# Side-chain changes in a minibinder designed against the molybdopterin synthase catalytic subunit

Target, the molybdopterin synthase catalytic subunit from Gammaproteobacteria: MDVIITSTDFSVTEHYDFVRAAAPHAGAVVMFVGLVRDFVSAQNYQQAGLVEVETAANIDYLELEHYPGMTEALCQDIVEQARERFSLDAVRVVHRVGKIAASEQIVLVVAASKHREDAFNGAQFVMDYLKTQATFWKKEVGTSGEQWLGLKQTDCDAAKRWGEPSDANNTHGNAHPNSQGTS

Starting binder: SETFEQLVDRYADAGKPEELVEEVAARTARRQGGEDYDFYYEQSKRQLTRLLELARKKRAAAQ

Predicted starting complex, target first:
Amino acid sequence: MDVIITSTDFSVTEHYDFVRAAAPHAGAVVMFVGLVRDFVSAQNYQQAGLVEVETAANIDYLELEHYPGMTEALCQDIVEQARERFSLDAVRVVHRVGKIAASEQIVLVVAASKHREDAFNGAQFVMDYLKTQATFWKKEVGTSGEQWLGLKQTDCDAAKRWGEPSDANNTHGNAHPNSQGTS
Amino acid sequence: SETFEQLVDRYADAGKPEELVEEVAARTARRQGGEDYDFYYEQSKRQLTRLLELARKKRAAAQ
Repeated sequence: MDVIITSTDFSVTEHYDFVRAAAPHAGAVVMFVGLVRDFVSAQNYQQAGLVEVETAANIDYLELEHYPGMTEALCQDIVEQARERFSLDAVRVVHRVGKIAASEQIVLVVAASKHREDAFNGAQFVMDYLKTQATFWKKEVGTSGEQWLGLKQTDCDAAKRWGEPSDANNTHGNAHPNSQGTS
Repeated sequence: SETFEQLVDRYADAGKPEELVEEVAARTARRQGGEDYDFYYEQSKRQLTRLLELARKKRAAAQ
């Protein structure tokens, strides 16, 4: 089973072991773990000479909803595209839904392949498409209230580097300009 | 409440897959998009169009 959507926390080691068993001849494994941030903006860290920036708000939890049936199908389709495009030997995606406290795990992507570049690209492709193509809705709840999160332009820009499946002619997943063939 | 498969079947039976795409995409964009409504609407349309195609192929293969 490549995709697991769950309301409970997960063991990274369990899913790493699954992928290792499923891909005994892999030469590389890449793992990505997404966490709930506990701060409002990284911009506050970038002030040179460091004027102490008081965080006016913290994030208490993230609330994630999905579209049962639809979300699973979209996630599986993303995984199948990644398997084909990057010759992945095994993939596991675990994504939580419901209320997830600050600093807790949201998502795990484990990708195994014969060559490390495919594993890196595969894991990144899956994450970029999960953020833009799978039907998850995210609400941040913190000290200043609650807000539904929209797609960020940076997320959409990241996904565009893989070539969007925007019509039937492009549903094959064209190679990213920076894919294996350019280095 | 209505499952995703039941929703897809209802619009397919009515011969109105474009209306399903528009309804869900508009709802998603209104909930998510704010000032970027058109961007999220078009993204949602692509996602749903892809998913309807996959669902239609799956139904045909089950026959």

All structures and effects on binding described here were predicted computationally, and none was determined by experiment.

Trial 1. In our computational screen, Leu7Ala in the binder's first helix and Phe39Leu in its third were together predicted to leave binding about unchanged. Both changes made a hydrophobic side chain smaller. Neither the starting design nor the variant could be placed reliably on the target, so there were no contacts to compare. The starting design remained the current lead.

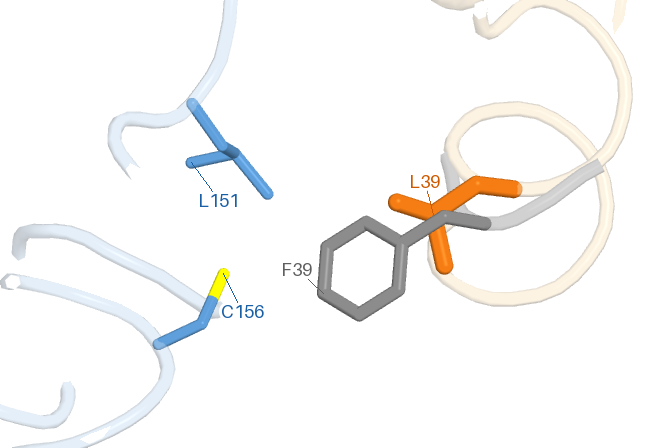
Phe39Leu with target Leu151 and Cys156, showing the old side chain in gray, the new one in orange and target residues in blue. Each close-up shows one of several predicted models, with close polar atoms joined by dashes; the discussion ignores those that don't recur across predictions.

Trial 2. In the presence of Arg31Leu (second helix) and Arg46Leu (third helix), predicted binding appeared diminished. The pair traded positive charges for hydrophobic surface, but the binding position stayed uncertain and no contact could account for the decline. The changes were discarded.

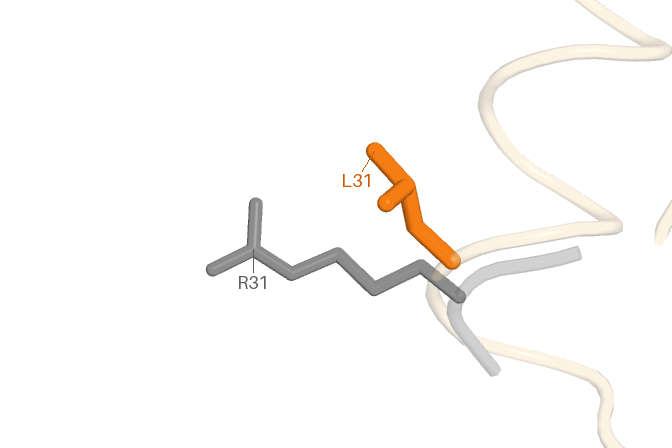
Arg31Leu, with the old binder laid onto the new pose and no target residue close enough to draw.

Trial 3. Following Gln32Ser (second helix) and Gln43Arg (third helix), the target was predicted to be bound better than by the current lead. A well-defined complex emerged, in which Ser32 hydrogen-bonded to target Trp137 and Arg43 to the backbone of target Thr132. Arginine's long side chain is well suited to reaching backbone carbonyls, although either change could have helped settle the binder. Both were carried forward.

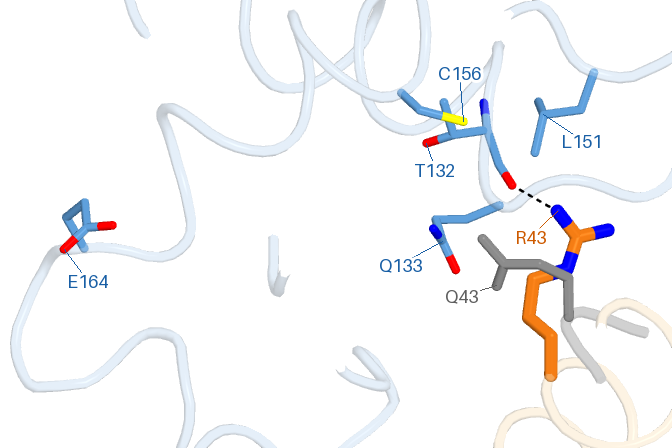
Gln43Arg with target Thr132, Gln133, Leu151, Cys156 and Glu164.

Trial 4. Under Arg27Lys and Thr28Asp, both in the second helix, modelled binding was better. Arg27 had hydrogen-bonded to target Tyr67, whereas Lys27 formed a salt bridge with target Glu65 and lay against target Trp137. Thr28 had rested on Tyr67 and Trp137; Asp28 stayed against Trp137 and hydrogen-bonded to it, as a carboxylate can with the indole NH. The binder also shifted: its Ser32 lost the bond to Trp137, its Glu23 gained a hydrogen bond and packing with Tyr67, and its Gln47 met target Met70. The new polar pairings plausibly contributed, and this variant became the current lead.

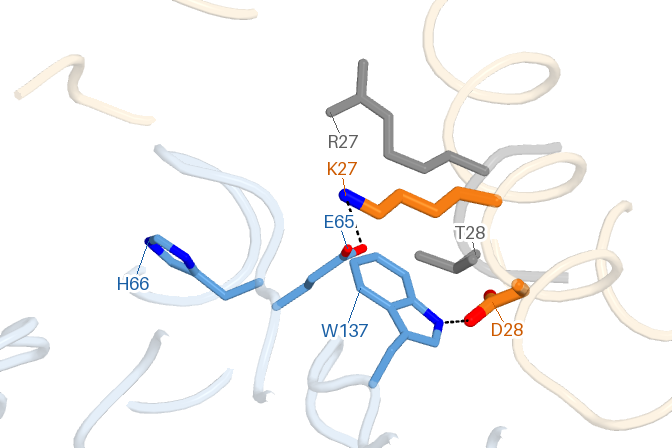
Thr28Asp and Arg27Lys with target Glu65, His66 and Trp137, the old binder laid onto the new pose.

Trial 5. In our computational screen, Leu20Phe with Arg31His, both in the second helix, was predicted to weaken binding greatly. Phe20 kept the leucine's contact with target Tyr67 and also reached Met70. His31 still lay against target Trp137 and Trp148 but lacked the arginine's salt bridge to Glu65. Either the added bulk or the lost charge pair may have been costly, and neither change was kept.

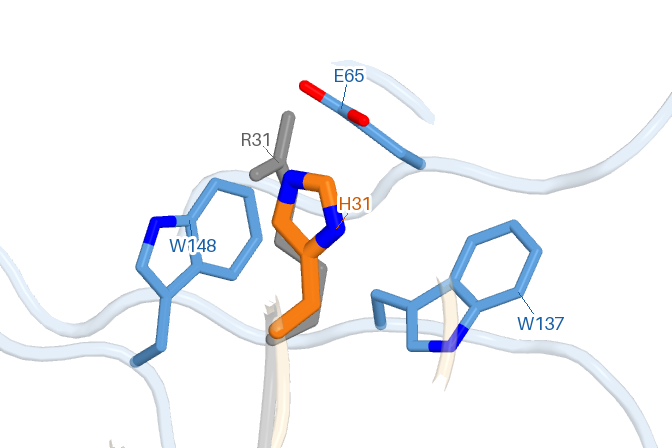
Arg31His with target Glu65, Trp137 and Trp148.

Trial 6. In the presence of Leu20Ile and Arg31Asp, predicted binding appeared sharply diminished. The binder no longer had a dependable position on the target. Aspartate would put a negative charge near target Glu65, where Arg31 had formed a salt bridge, and the branched isoleucine might fit target Tyr67 differently from leucine. The current lead was retained.

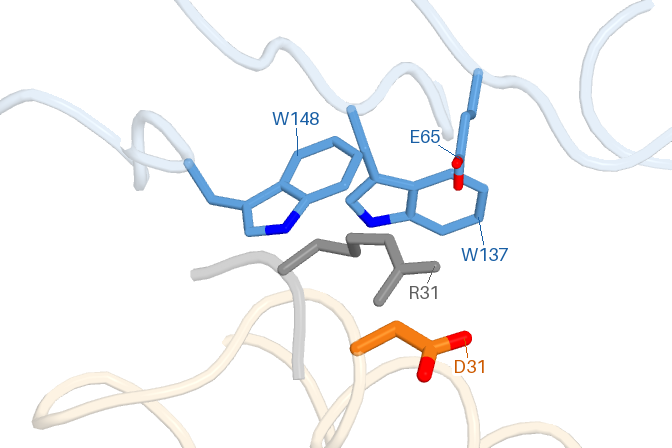
Arg31Asp with target Glu65, Trp137 and Trp148, the variant laid onto the earlier design's pose.

Trial 7. Following Glu23Ala and Arg31Leu in the second helix, the target was predicted to be bound far worse than by the current lead. No reliable complex was obtained. Alanine could not reproduce the hydrogen bond from Glu23 to target Tyr67, and leucine offered target Glu65 no polar partner. These losses may have acted together, and the pair was dropped.

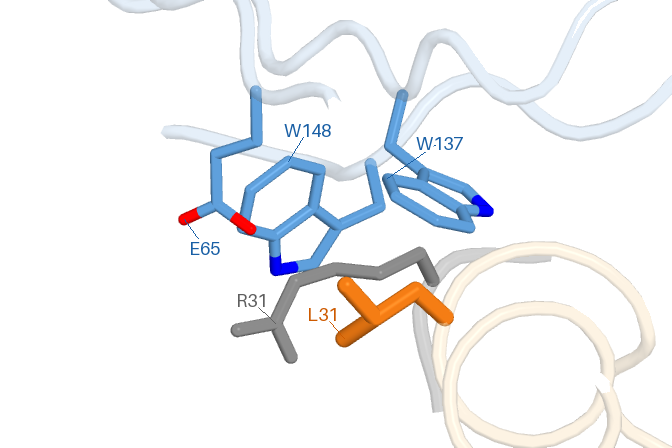
Arg31Leu with target Glu65, Trp137 and Trp148, the variant laid onto the earlier design's pose.

Trial 8. Under Val24Leu (second helix) and Glu53Arg (third helix), modelled binding was worse. Leu24 kept the valine's contacts with target Tyr67 and Met70 and extended to Trp137. Arg53 only grazed target Ser166 and Asp167, from a position that had made no consistent contact. The binder moved, and its Leu51 came against Met70 while its Gln47 left that residue. The larger side chain at position 24 may have displaced the helices; neither change was kept.

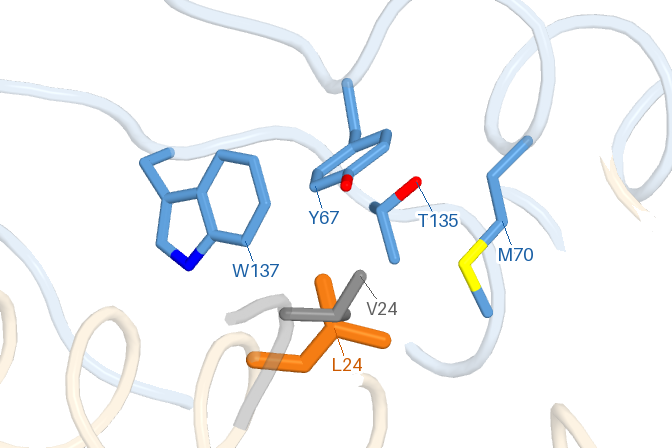
Val24Leu with target Tyr67, Met70, Thr135 and Trp137.

Trial 9. In our computational screen, Leu48Tyr with Leu51Met, both in the third helix, was predicted to weaken binding severely. Leu48 had rested on target Met70, and Leu51 on target Ala73 and Leu74, whereas the variant could not be positioned with confidence. This hydrophobic face of a target helix may suit compact leucines better than a bulky phenol or a flexible methionine. The leucines stayed.

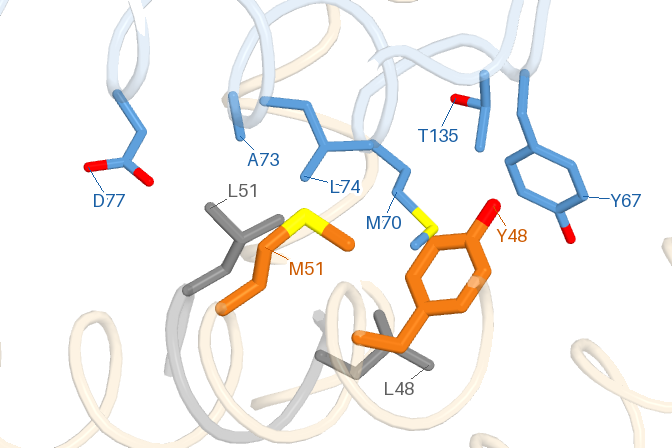
Leu51Met and Leu48Tyr with target Tyr67, Met70, Ala73 and Leu74, the variant laid onto the earlier design's pose.

Trial 10. In the presence of Lys27Trp and Arg31Trp, predicted binding appeared greatly diminished. Both original residues had formed salt bridges with target Glu65 while lying against Trp137, and Arg31 had also touched Trp148. With the tryptophans, the binding position became uncertain. The large indoles removed both charge pairs and may have crowded the target's own rings, and they were not adopted.

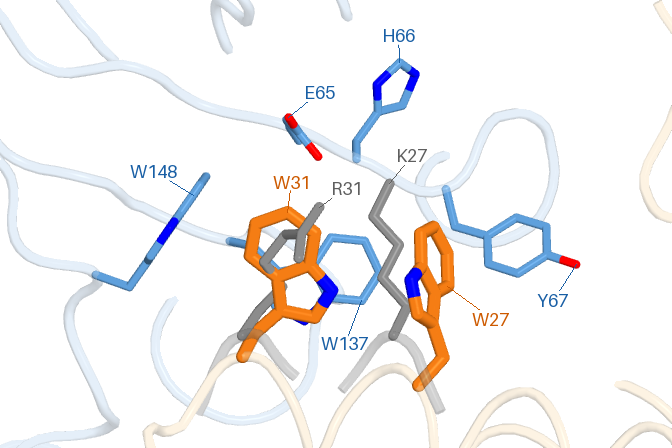
Arg31Trp and Lys27Trp with target Glu65, Tyr67, Trp137 and Trp148.

Trial 11. Following Leu51Phe and Glu53Lys in the third helix, the target was predicted to be bound far worse than by the current lead. The complex was again poorly defined. Phenylalanine may have been too large for the leucine's place against target Ala73 and Leu74. Glu53 had no regular partner on the target, but an effect of reversing its charge could not be excluded. Both changes were discarded.

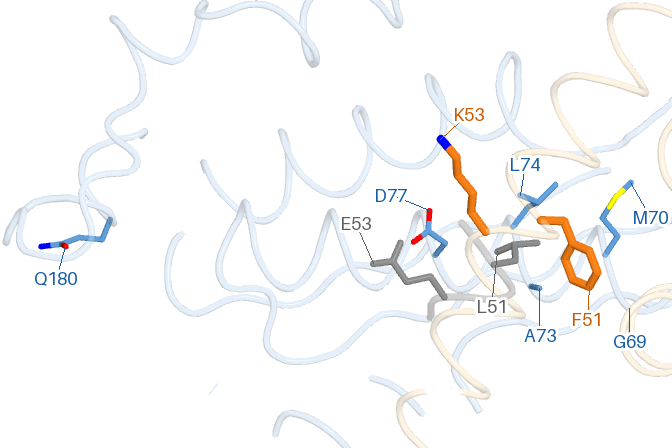
Leu51Phe and Glu53Lys with target Met70, Ala73, Leu74 and Asp77.

Trial 12. Under Ser32Asp (second helix) and Arg50Tyr (third helix), modelled binding was much worse. Ser32 had only brushed target Gly150, but Arg50 had lain against target Asp77, formed a salt bridge with it and hydrogen-bonded to the backbone of target Ser166. The variant had no reliable placement, plausibly because tyrosine could not replace that charge pair, though Asp32 may have contributed. The current lead was retained.

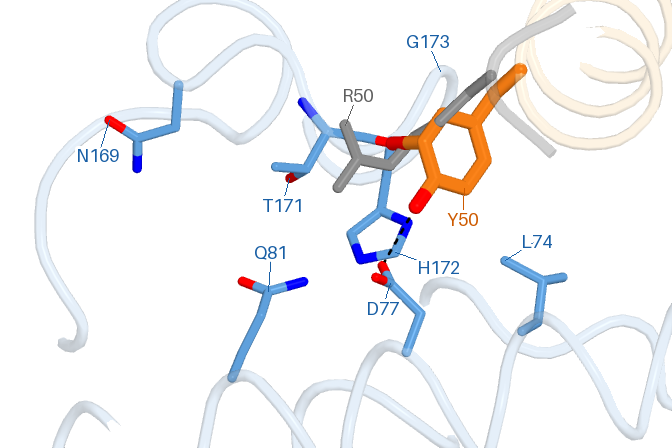
Arg50Tyr with target Leu74, Asp77 and Gln81.

Trial 13. In our computational screen, Leu20His with Arg50His was predicted to weaken binding greatly. No dependable complex resulted. His20 put a polar ring where leucine had touched target Tyr67, and His50, shorter than arginine and mostly neutral, was a poor substitute opposite target Asp77. The result again suggested a need for charge at position 50, without isolating it, and the pair was dropped.

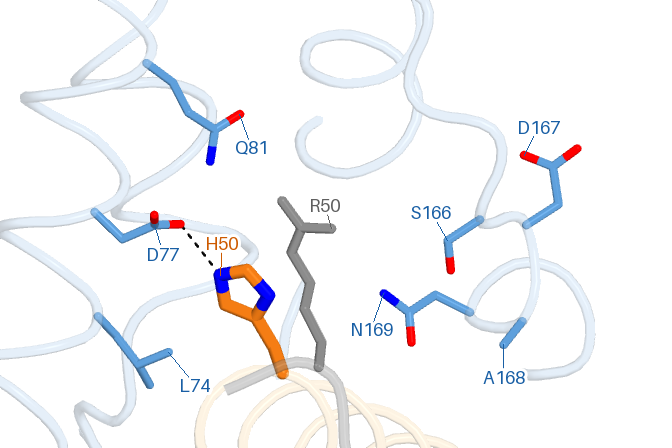
Arg50His with target Leu74, Asp77, Gln81 and Ser166.

Trial 14. In the presence of Arg31His and Gln47Leu (third helix), predicted binding appeared enhanced. Gln47 had touched target Met70 and Leu74 and hydrogen-bonded to the Gln133 backbone; Leu47 lay against Leu74 and Gln133, perhaps a better match for this partly hydrophobic spot. His31 gave up target Glu65 and Trp137 and rested on Trp148, Leu149 and Gly150. Binder Lys27 also lost its salt bridge to Glu65, but binder Arg30 formed one and met Trp148, while Arg43 gained a hydrogen bond to the backbone of target Ala134. Arginine was thus dispensable at position 31, suggesting that the decline in trial 5 involved Phe20 or that particular combination. This variant became the current lead.

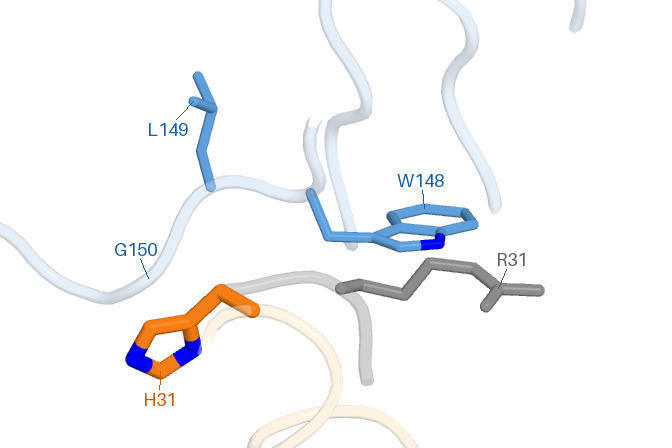
Arg31His with target Trp148, Leu149 and Gly150, the old binder laid onto the new pose.

Trial 15. Following Pro17Phe and Ala26Lys in the second helix, the target was predicted to be bound far better than by the current lead. Neither position contacted the target consistently before or after, so the effect was presumably indirect, perhaps through a change in helix geometry on removing proline. The binder shifted: its Phe4 left target Ala73 and met Tyr67, and its His31 hydrogen-bonded to target Glu65 and lay against Trp137. Binder Leu20 lost its packing with Tyr67, and Glu23 its hydrogen bond to that residue. Both changes were carried forward.

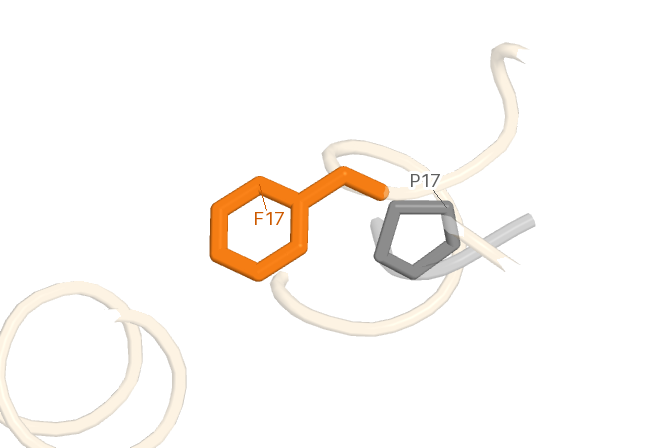
Pro17Phe, with no target residue close enough to draw.

Trial 16. Under Glu5Leu (first helix) and Phe39Ile, modelled binding was essentially unaffected. Leu5, like the glutamate, only grazed target Ala73. Ile39 lost the phenylalanine's contact with target Leu151, which suggested that this contact contributed little. The current lead was retained.

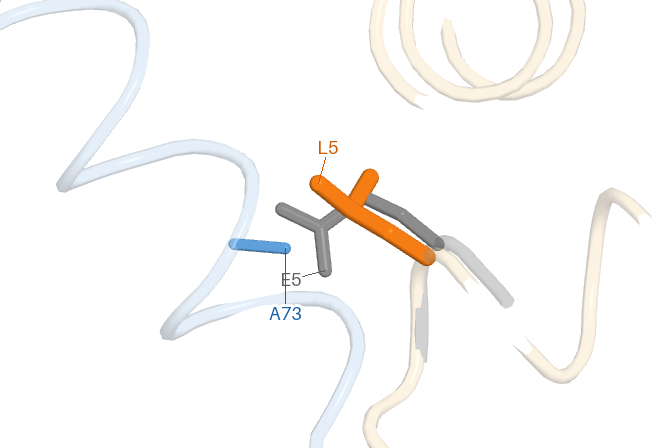
Glu5Leu with target Ala73.

Trial 17. In our computational screen, Val24Phe with Leu54Lys (third helix) was predicted to weaken binding. Phe24 added target Thr135 and Trp137 to the valine's contacts with Tyr67 and Met70. Lys54 lay against target Asp77, as leucine had, and formed salt bridges with Asp77 and Glu80. These gains did not explain the decline, although crowding at position 24 would also fit trial 8. Neither change was kept.

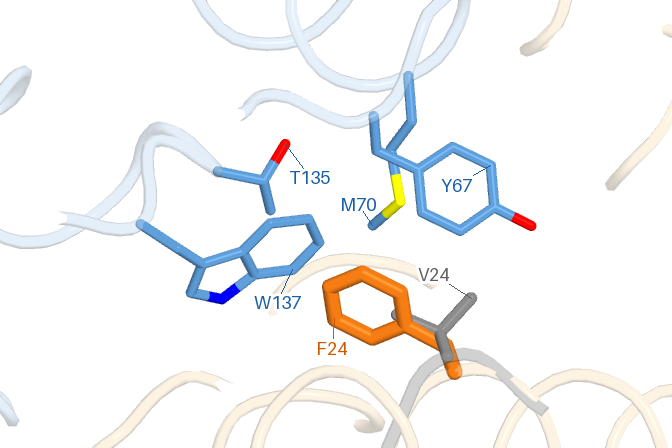
Val24Phe with target Tyr67, Met70, Thr135 and Trp137.

The best design overall came from trial 15 and carried Pro17Phe, Ala26Lys, Arg27Lys, Thr28Asp, Arg31His, Gln32Ser, Gln43Arg and Gln47Leu. It had a confidently modelled interface and was predicted to bind far better than the starting design.

Final binder: SETFEQLVDRYADAGKFEELVEEVAKKDARHSGGEDYDFYYERSKRLLTRLLELARKKRAAAQ

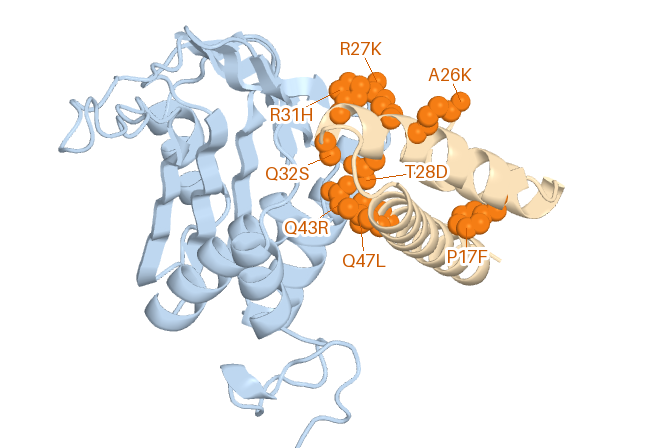
The whole final complex, with the target in pale blue, the binder in pale orange and side chains that differ from the start as orange spheres.

Because changes came in pairs, the preferences at single positions remain inferences. The predictions favored hydrophobic cover for target Tyr67, Met70, Ala73 and Leu74, supplied by binder Phe4 and the compact Val24, Leu47, Leu48 and Leu51. At target Glu65 and Trp137, they favored side chains that combined packing with polar character: Lys27 against the tryptophan, Asp28 hydrogen-bonding to it, and His31 bonding to Glu65 while resting on Trp137 and Trp148. Long, positive side chains suited position 43, which reached the backbone of target Thr132 and Ala134, and position 50, which paired with target Asp77 beside binder Leu54. Binder Tyr40 lay against target Leu151 and hydrogen-bonded to its backbone, while the neighboring Phe39 appeared replaceable.

The predictions disfavored variants with larger residues at positions 24, 48 or 51, without arginine at 50, with tryptophans at 27 and 31, or with aspartate or leucine at 31. Extra contacts alone did not ensure better predicted binding, and a large predicted gain came from Phe17 and Lys26, which lay outside the interface.